Student: The target is the probable chemoreceptor glutamine deamidase CheD from Verrucomicrobiota, possibly just one domain of it: MAVSNSTSTTLSTYALGSCVGVIAYDPGTHTGGILHLMLPESKLSPEKAQSQPAMFADTGLPALFKALVGLRVDLPRLRLFVAGGASVLNGTNPFNIGDRNLAAVKKFLQGYACTVCGYDVGGTVNRTVHLEVASGKVTLRLPDRTESHALGL

The starting design is a 67-residue minibinder: QPPPPSEEKIEEAKEIAEYLNSPMKGDKKLRQKIIDKLNEKYKKYFRLFLDKDGRVRVRNPKGEIVN

Predicted structure:
């Protein structure tokens, strides 16, 4: 998890398989945040939830939002991009972890007025995401394509 | 820096290990079947094994434990 209001900063998360990347930007304060969560629920590992709250959707998302508010982000103005939740072990993962992670993120976000500007989720391939804090530009990289998304508009 | 190829497979294996180690998953026979199937199919990318405490660990291709 990382947050920044430094215009020289790019926030990045790499190799999103079944993990979910939550990219957040407040255009009013030029403040960005990124969360790379691995698991949907902290009850899967209570000890890791205490030491690594960013690992879980139900502890990591509150921690991300608290950190952004600490940088004077206005949550109703917050703009989001969500990526990942793939299945990269093709039929040998019995837990549907990618789908569970995405569902946990969506459930959390239902409690907030912030705007989700896009989802690039599911499938069988990894994703890499970059957020430029100066502009709110999101660069999404997949094996076969690169896309840009604007959170700063 | 871009991560090594197949890092996403190792990350998903670590997530599966957390599910198998969770208090909510008590079926040891099912656990071993999952471990064996993953080790057979993805042996180029990782190995799952039980440590001395009965926890599922993930070893990368360099032989390092990563969880």
């Amino acid at each position: 998890m990382a947050v920044s209001n430094s215009t020289s900063t790019t926030l990045s998360t790499y190799a999103l398989g079944s993990c979910v990347g939550v990219i957040a930007y407040d255009p009013g304060t030029h403040t960005g945040g990124i969360l790379h969560l691995m698991l949907p629920e902290s009850k899967l590992s209570p000890e890791k939830a205490q030491s690594q709250p960013a690992m879980f959707a139900d502890t990591g998302l509150p921690a991300l939002f608290k950190a952004l508010v600490g940088l004077r982000v206005d949550l109703p103005r917050l703009r989001l991009f969500v990526a990942g939740g793939a299945s990269v072990l093709n039929g040998t993962n019995p837990f549907n972890i990618g789908d569970r992670n995405l569902a946990a993120v969506k459930k959390f976000l239902q409690g907030y007025a912030c705007t989700v500007c896009g989802y690039d989720v599911g499938g069988t391939v990894n994703r890499t995401v970059h957020l430029e804090v100066a502009s709110g530009k999101v660069t999404l990289r997949l094996p076969d394509r690169t896309e840009s998304h604007a959170l700063g508009l | 820096q871009p991560p090594p190829p197949s890092e996403e497979k190792i990350e998903e294996a670590k997530e599966i290990a957390e599910y198998l180690n969770s208090p909510m998953k008590g079926d040891k026979k099912l656990r071993q079947k999952i471990i064996d199937k993953l080790n057979e199919k993805y042996k180029k990318y990782f190995r799952l094994f039980l440590d001395k405490d009965g926890r599922v660990r993930v070893r990368n291709p360099k032989g390092e434990i990563v969880n």

How does it sit?

Tutor: Its first helix lies across a site made mostly of loops. Binder E8, E12 and E15 hydrogen-bond to the target, E18 forms a salt bridge with target K48, and Y19 rests against target L39, P40, L44, F95 and I97. The second helix and following loop meet the target around L89 and T92. All structures and binding effects here are predictions and may be mistaken.

Student: What happens with E15→Q and P23→Y, both in the first helix?

Tutor: This variant is predicted to be deleterious. Q15 still hydrogen-bonds to target S18 but leaves target L39 and I97. Y23 reaches target L39, P40 and E41, where proline had little contact. The pose also shifts, making it hard to blame either mutation. The starting design remains our reference, the best so far.

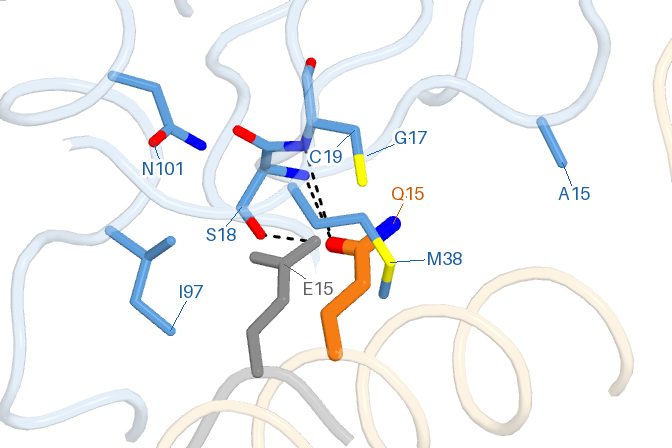
E15→Q near target S18, M38 and I97, with the old side chain gray, the new one orange and target residues blue. Here and below, any dashes link polar atoms that lie close in one sampled model; the description keeps to bonds found in a majority of the models.

Student: And E8→N, Y19→K and S22→K?

Tutor: They are predicted to be strongly deleterious, and no reliable pose emerges. In the reference, E8 hydrogen-bonds to target N126, while Y19 and S22 both touch target L44. Lysines probably suit that hydrophobic patch poorly.

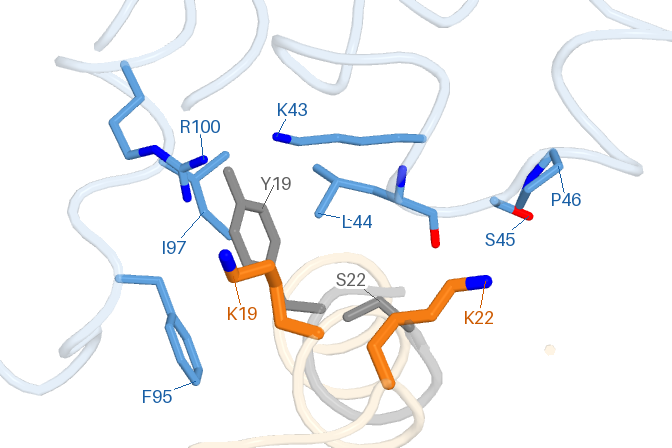
Y19→K and S22→K near target L44, F95 and I97.

Student: How about E8→I with E12→K?

Tutor: Again the prediction is strongly deleterious, with the binder's placement uncertain. E12 normally hydrogen-bonds to target N93 and the backbone of target V88. Lysine cannot accept hydrogen bonds as a carboxylate does, which may explain it, though isoleucine also gives up E8's polar group.

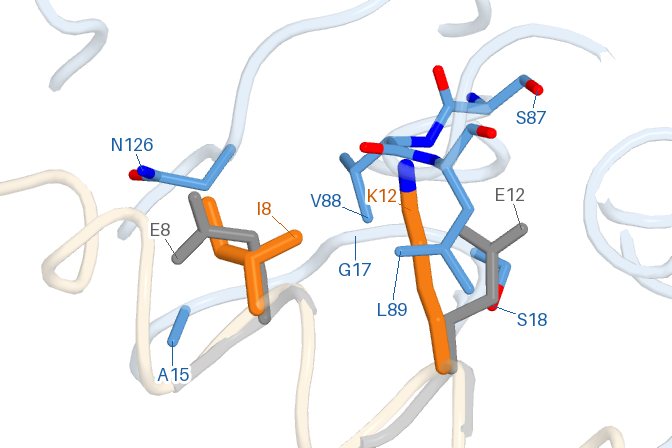
E12→K and E8→I, laid onto the reference pose, near target S18, V88 and N126.

Student: What about P5→E and K14→E?

Tutor: The pair is predicted to be beneficial and becomes the reference. Position 5 has no lasting target contact either way, and E14 only grazes target M38, which lysine lay against. The contacts don't explain the gain, although the added negative charge might contribute.

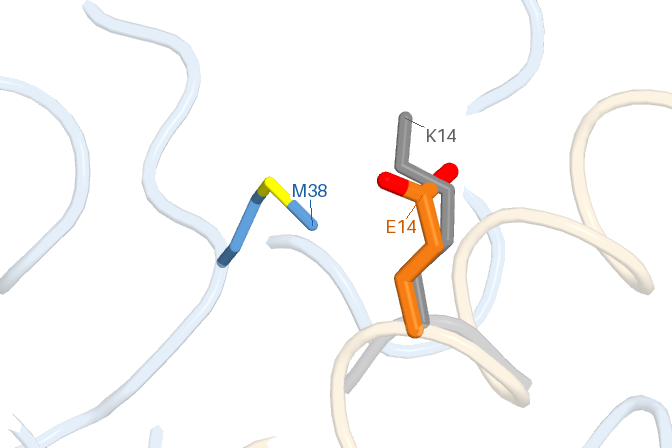
K14→E beside target M38.

Student: Suppose we make E12→D, E14→K and E15→R.

Tutor: That is predicted to be deleterious. The shorter D12 bonds to target S18 instead of V88 and N93. R15 loses target S18 and I97, and K14 has no stable contact. Binder E11 also loses its hydrogen bond to target H36, so the polar network seems sensitive to length, charge or both.

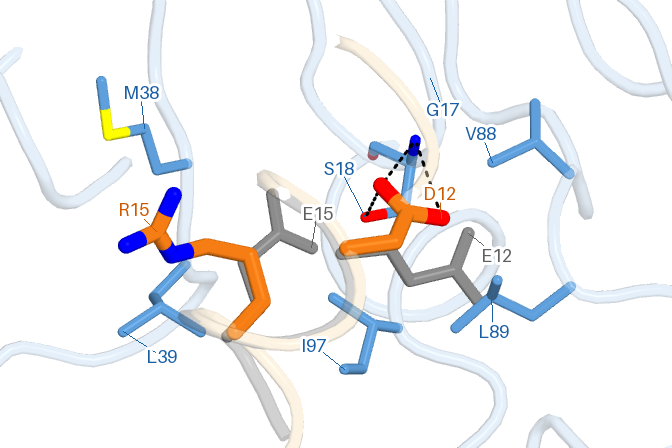
E12→D and E15→R near target S18, V88 and I97.

Student: And E8→A with Y19→A?

Tutor: These are predicted to be deleterious together. A8 keeps only target A15, giving up G17, V88 and the bond to N126. A19 keeps only target F95, probably leaving the hydrophobic patch poorly covered.

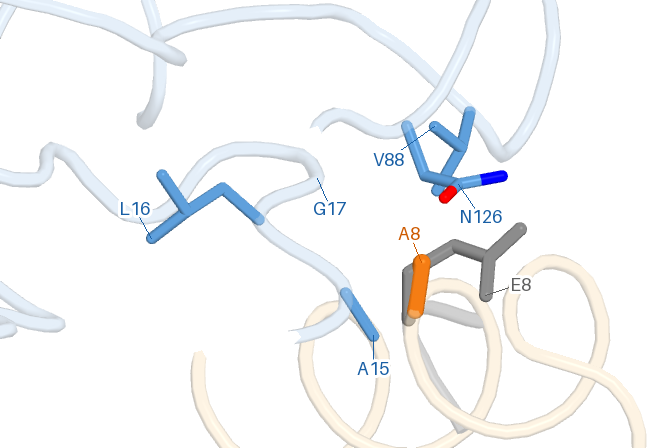
E8→A near target A15, V88 and N126.

Student: What do E12→I and E15→Y do?

Tutor: The effect is predicted to be strongly deleterious, without a dependable pose. Isoleucine cannot make E12's side-chain hydrogen bonds, and tyrosine may be too bulky for E15's place between target S18, M38 and I97.

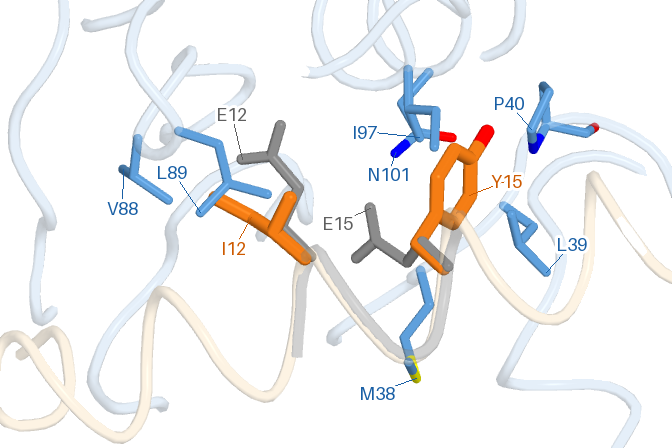
E15→Y and E12→I, laid onto the reference pose, near target M38, V88 and I97.

Student: What about reverting E5→P, along with M24→V in the loop after the first helix?

Tutor: This is predicted to be neutral, so the reference stays. Position 5 remains off the interface, and valine touches target K43 as methionine did. This hints that K14→E mattered more than P5→E earlier.

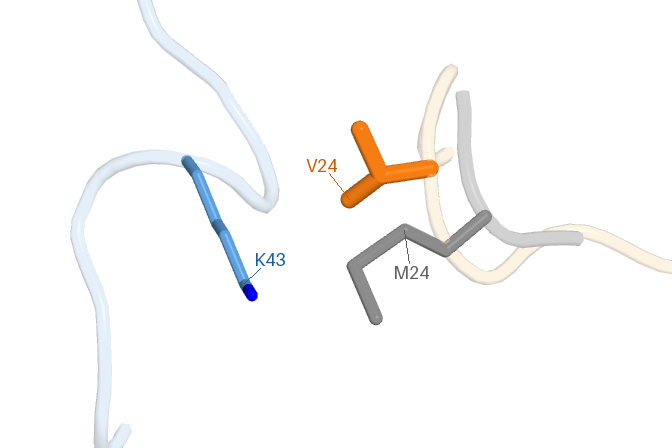
M24→V beside target K43.

Student: And E15→F with Y42→R?

Tutor: That variant is predicted to be strongly deleterious, and its docking is unresolved. Phenylalanine cannot supply E15's hydrogen bond to target S18. Y42, in the loop after the second helix, had touched target L89 and T92 and bonded to the backbone of target L89 and N90. Either change could be responsible.

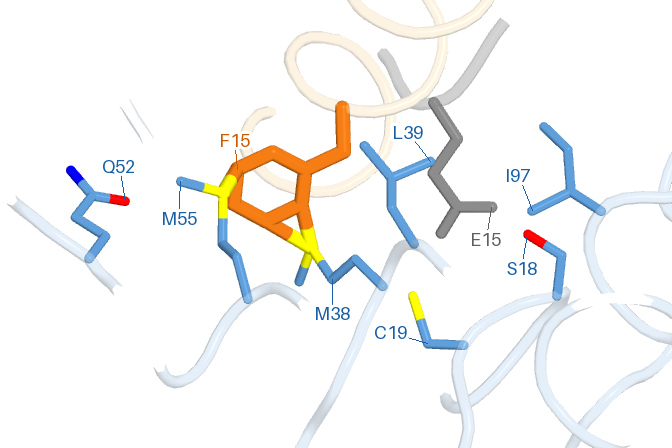
E15→F near target S18, M38 and I97.

Student: How do E18→R and I34→V fare?

Tutor: They too are predicted to be strongly deleterious, with no trustworthy pose. Arginine puts a positive charge where E18 paired with target K48, so repulsion is a plausible cause. Valine also shortens the second-helix side chain that touched target P94.

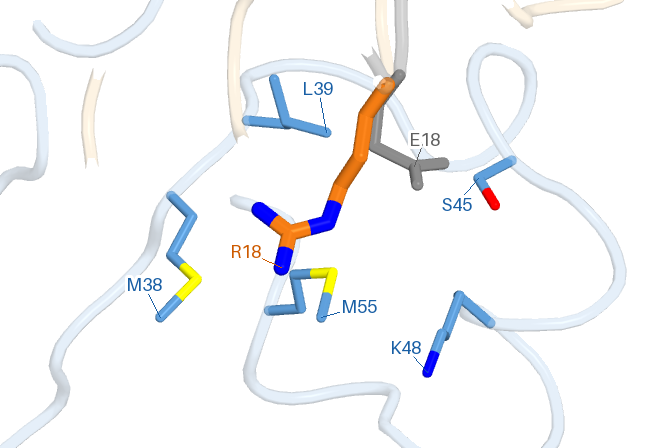
E18→R near target L39, S45 and K48.

Student: What about E8→A with K62→Q?

Tutor: This combination is predicted to be beneficial, and we carry it forward. A8 again touches only target A15, while binder E7 regains contact with that residue. Loop position 62 stays clear of the target. The source of the gain is unclear, but the bond to target N126 looks dispensable, which points to Y19→A as the earlier problem.

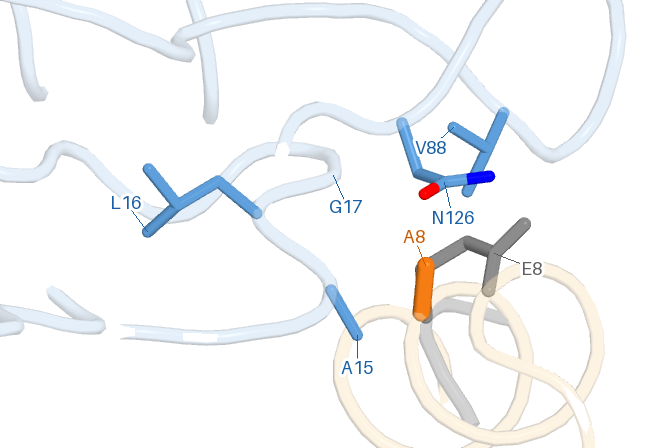
E8→A near target A15, G17 and N126.

Student: And E11→K, E18→F and L20→K?

Tutor: The three are predicted to be strongly deleterious. K11 keeps target M38 but loses C19 and the hydrogen bond to H36. F18 still lies against target K48 but cannot form a salt bridge. K20 hardly reaches target F95, which leucine packed against. Each mutation removes a chemical match, so all may contribute.

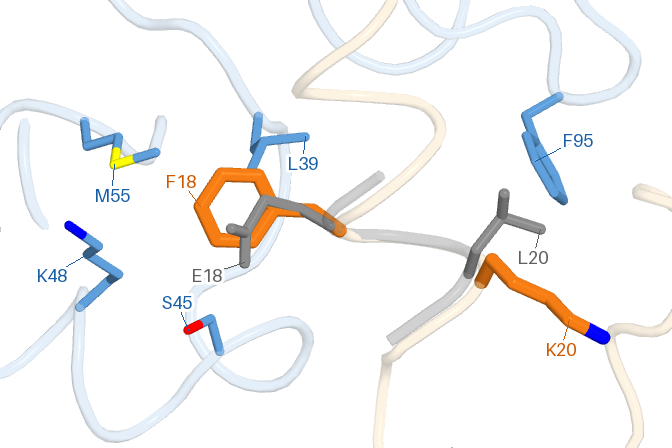
E18→F and L20→K near target L39, K48 and F95.

Student: What happens with A8→H and K9→F?

Tutor: They are predicted to be deleterious. H8 adds contact with target V88 and N126, but F9 keeps only target L89, losing lysine's hydrogen bond to the V88 backbone. Binder E12 loses its bond to that backbone too. The extra bulk may disturb the fit along this target loop.

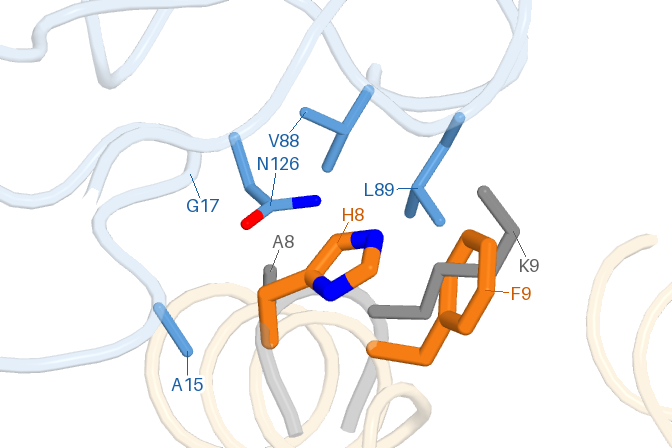
A8→H and K9→F near target V88, L89 and N126.

Student: How about E11→A, E15→Y and E18→R?

Tutor: Those are predicted to be strongly deleterious, and the binder cannot be placed with confidence. They remove the carboxylates facing target H36, S18 and K48 all at once, probably stripping much of the helix's polar anchoring.

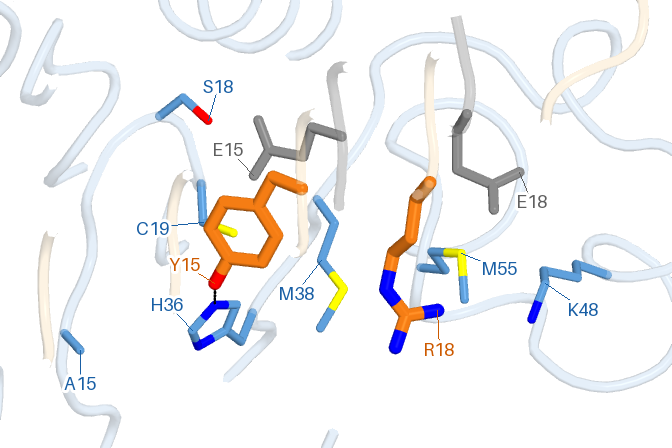
E15→Y and E18→R near target S18, H36 and K48.

Student: And E7→Q, I16→S and P23→Y?

Tutor: This variant is predicted to be beneficial and becomes the reference. Q7 keeps the contact with target A15. S16 trades isoleucine's packing against target N93 and F95 for a hydrogen bond to N93. Y23 settles against target L44, which proline only brushed, and binder M24 now reaches target F95. These new contacts may help, but no single mutation can take the credit.

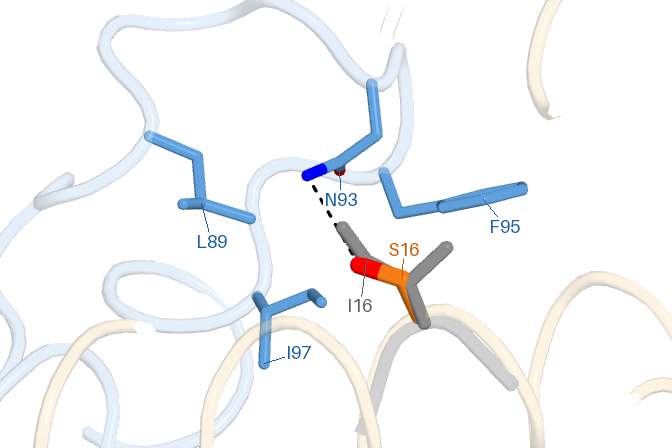
I16→S near target N93 and F95.

Student: What about Y19→F with Y42→S?

Tutor: The pair is predicted to be neutral, leaving the reference in place. F19 keeps tyrosine's contacts with target L39, L44, F95, I97 and R100 and adds P40, suggesting that the ring matters more than the hydroxyl. S42 loses target T92 and the bond to the target L89 backbone. Either that costs little or gains elsewhere offset it.

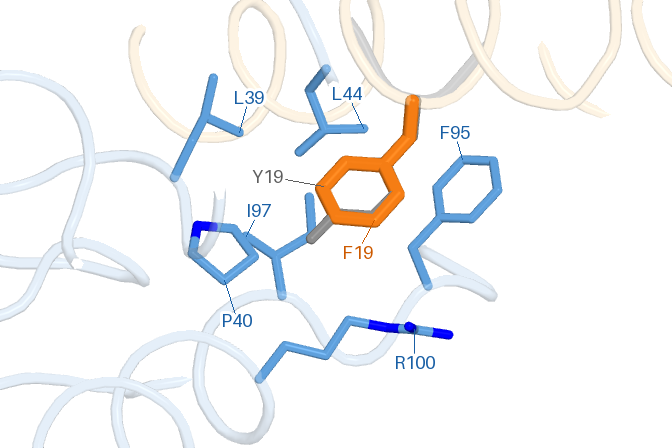
Y19→F near target L39, L44, F95 and I97.

Student: Which design is best overall?

Tutor: The one carrying P5→E, E7→Q, E8→A, K14→E, I16→S, P23→Y and K62→Q. It is predicted to be far better than the start, with a confidently modelled interface.

Its sequence is: QPPPESQAKIEEAEESAEYLNSYMKGDKKLRQKIIDKLNEKYKKYFRLFLDKDGRVRVRNPQGEIVN

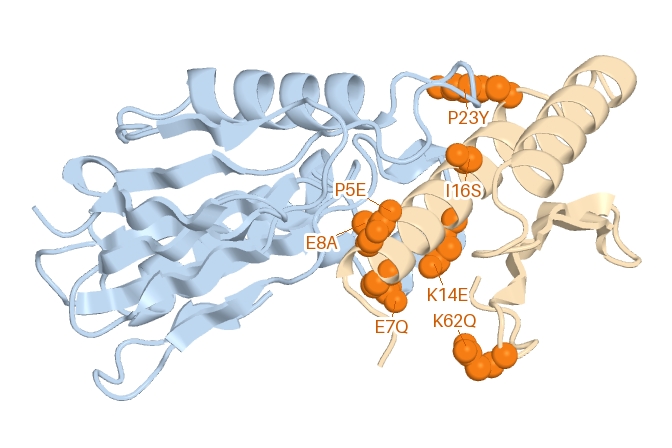
The final complex, with the target pale blue, the binder pale orange and side chains that differ from the start as orange spheres.

Student: So what does this target want from a binder?

Tutor: The predictions favor a helix presenting glutamates: E11 to target H36, E12 to target V88 and N93, E15 to target S18, and E18 to target S45 and K48. Every variant altering one of these fares worse, though always with accompanying mutations. They also favor an aromatic ring at binder position 19 on the target's L39, L44, F95 and I97 patch, with nonpolar L20 alongside.

Alanine suffices at binder position 8, and E14, S16 and Y23 belong to favored combinations, while positions 24 and 42 tolerate some change. Avoid positive charges or bulky hydrophobic groups in place of the anchoring glutamates, lysine or alanine at position 19, and crowding positions 8 and 9 together.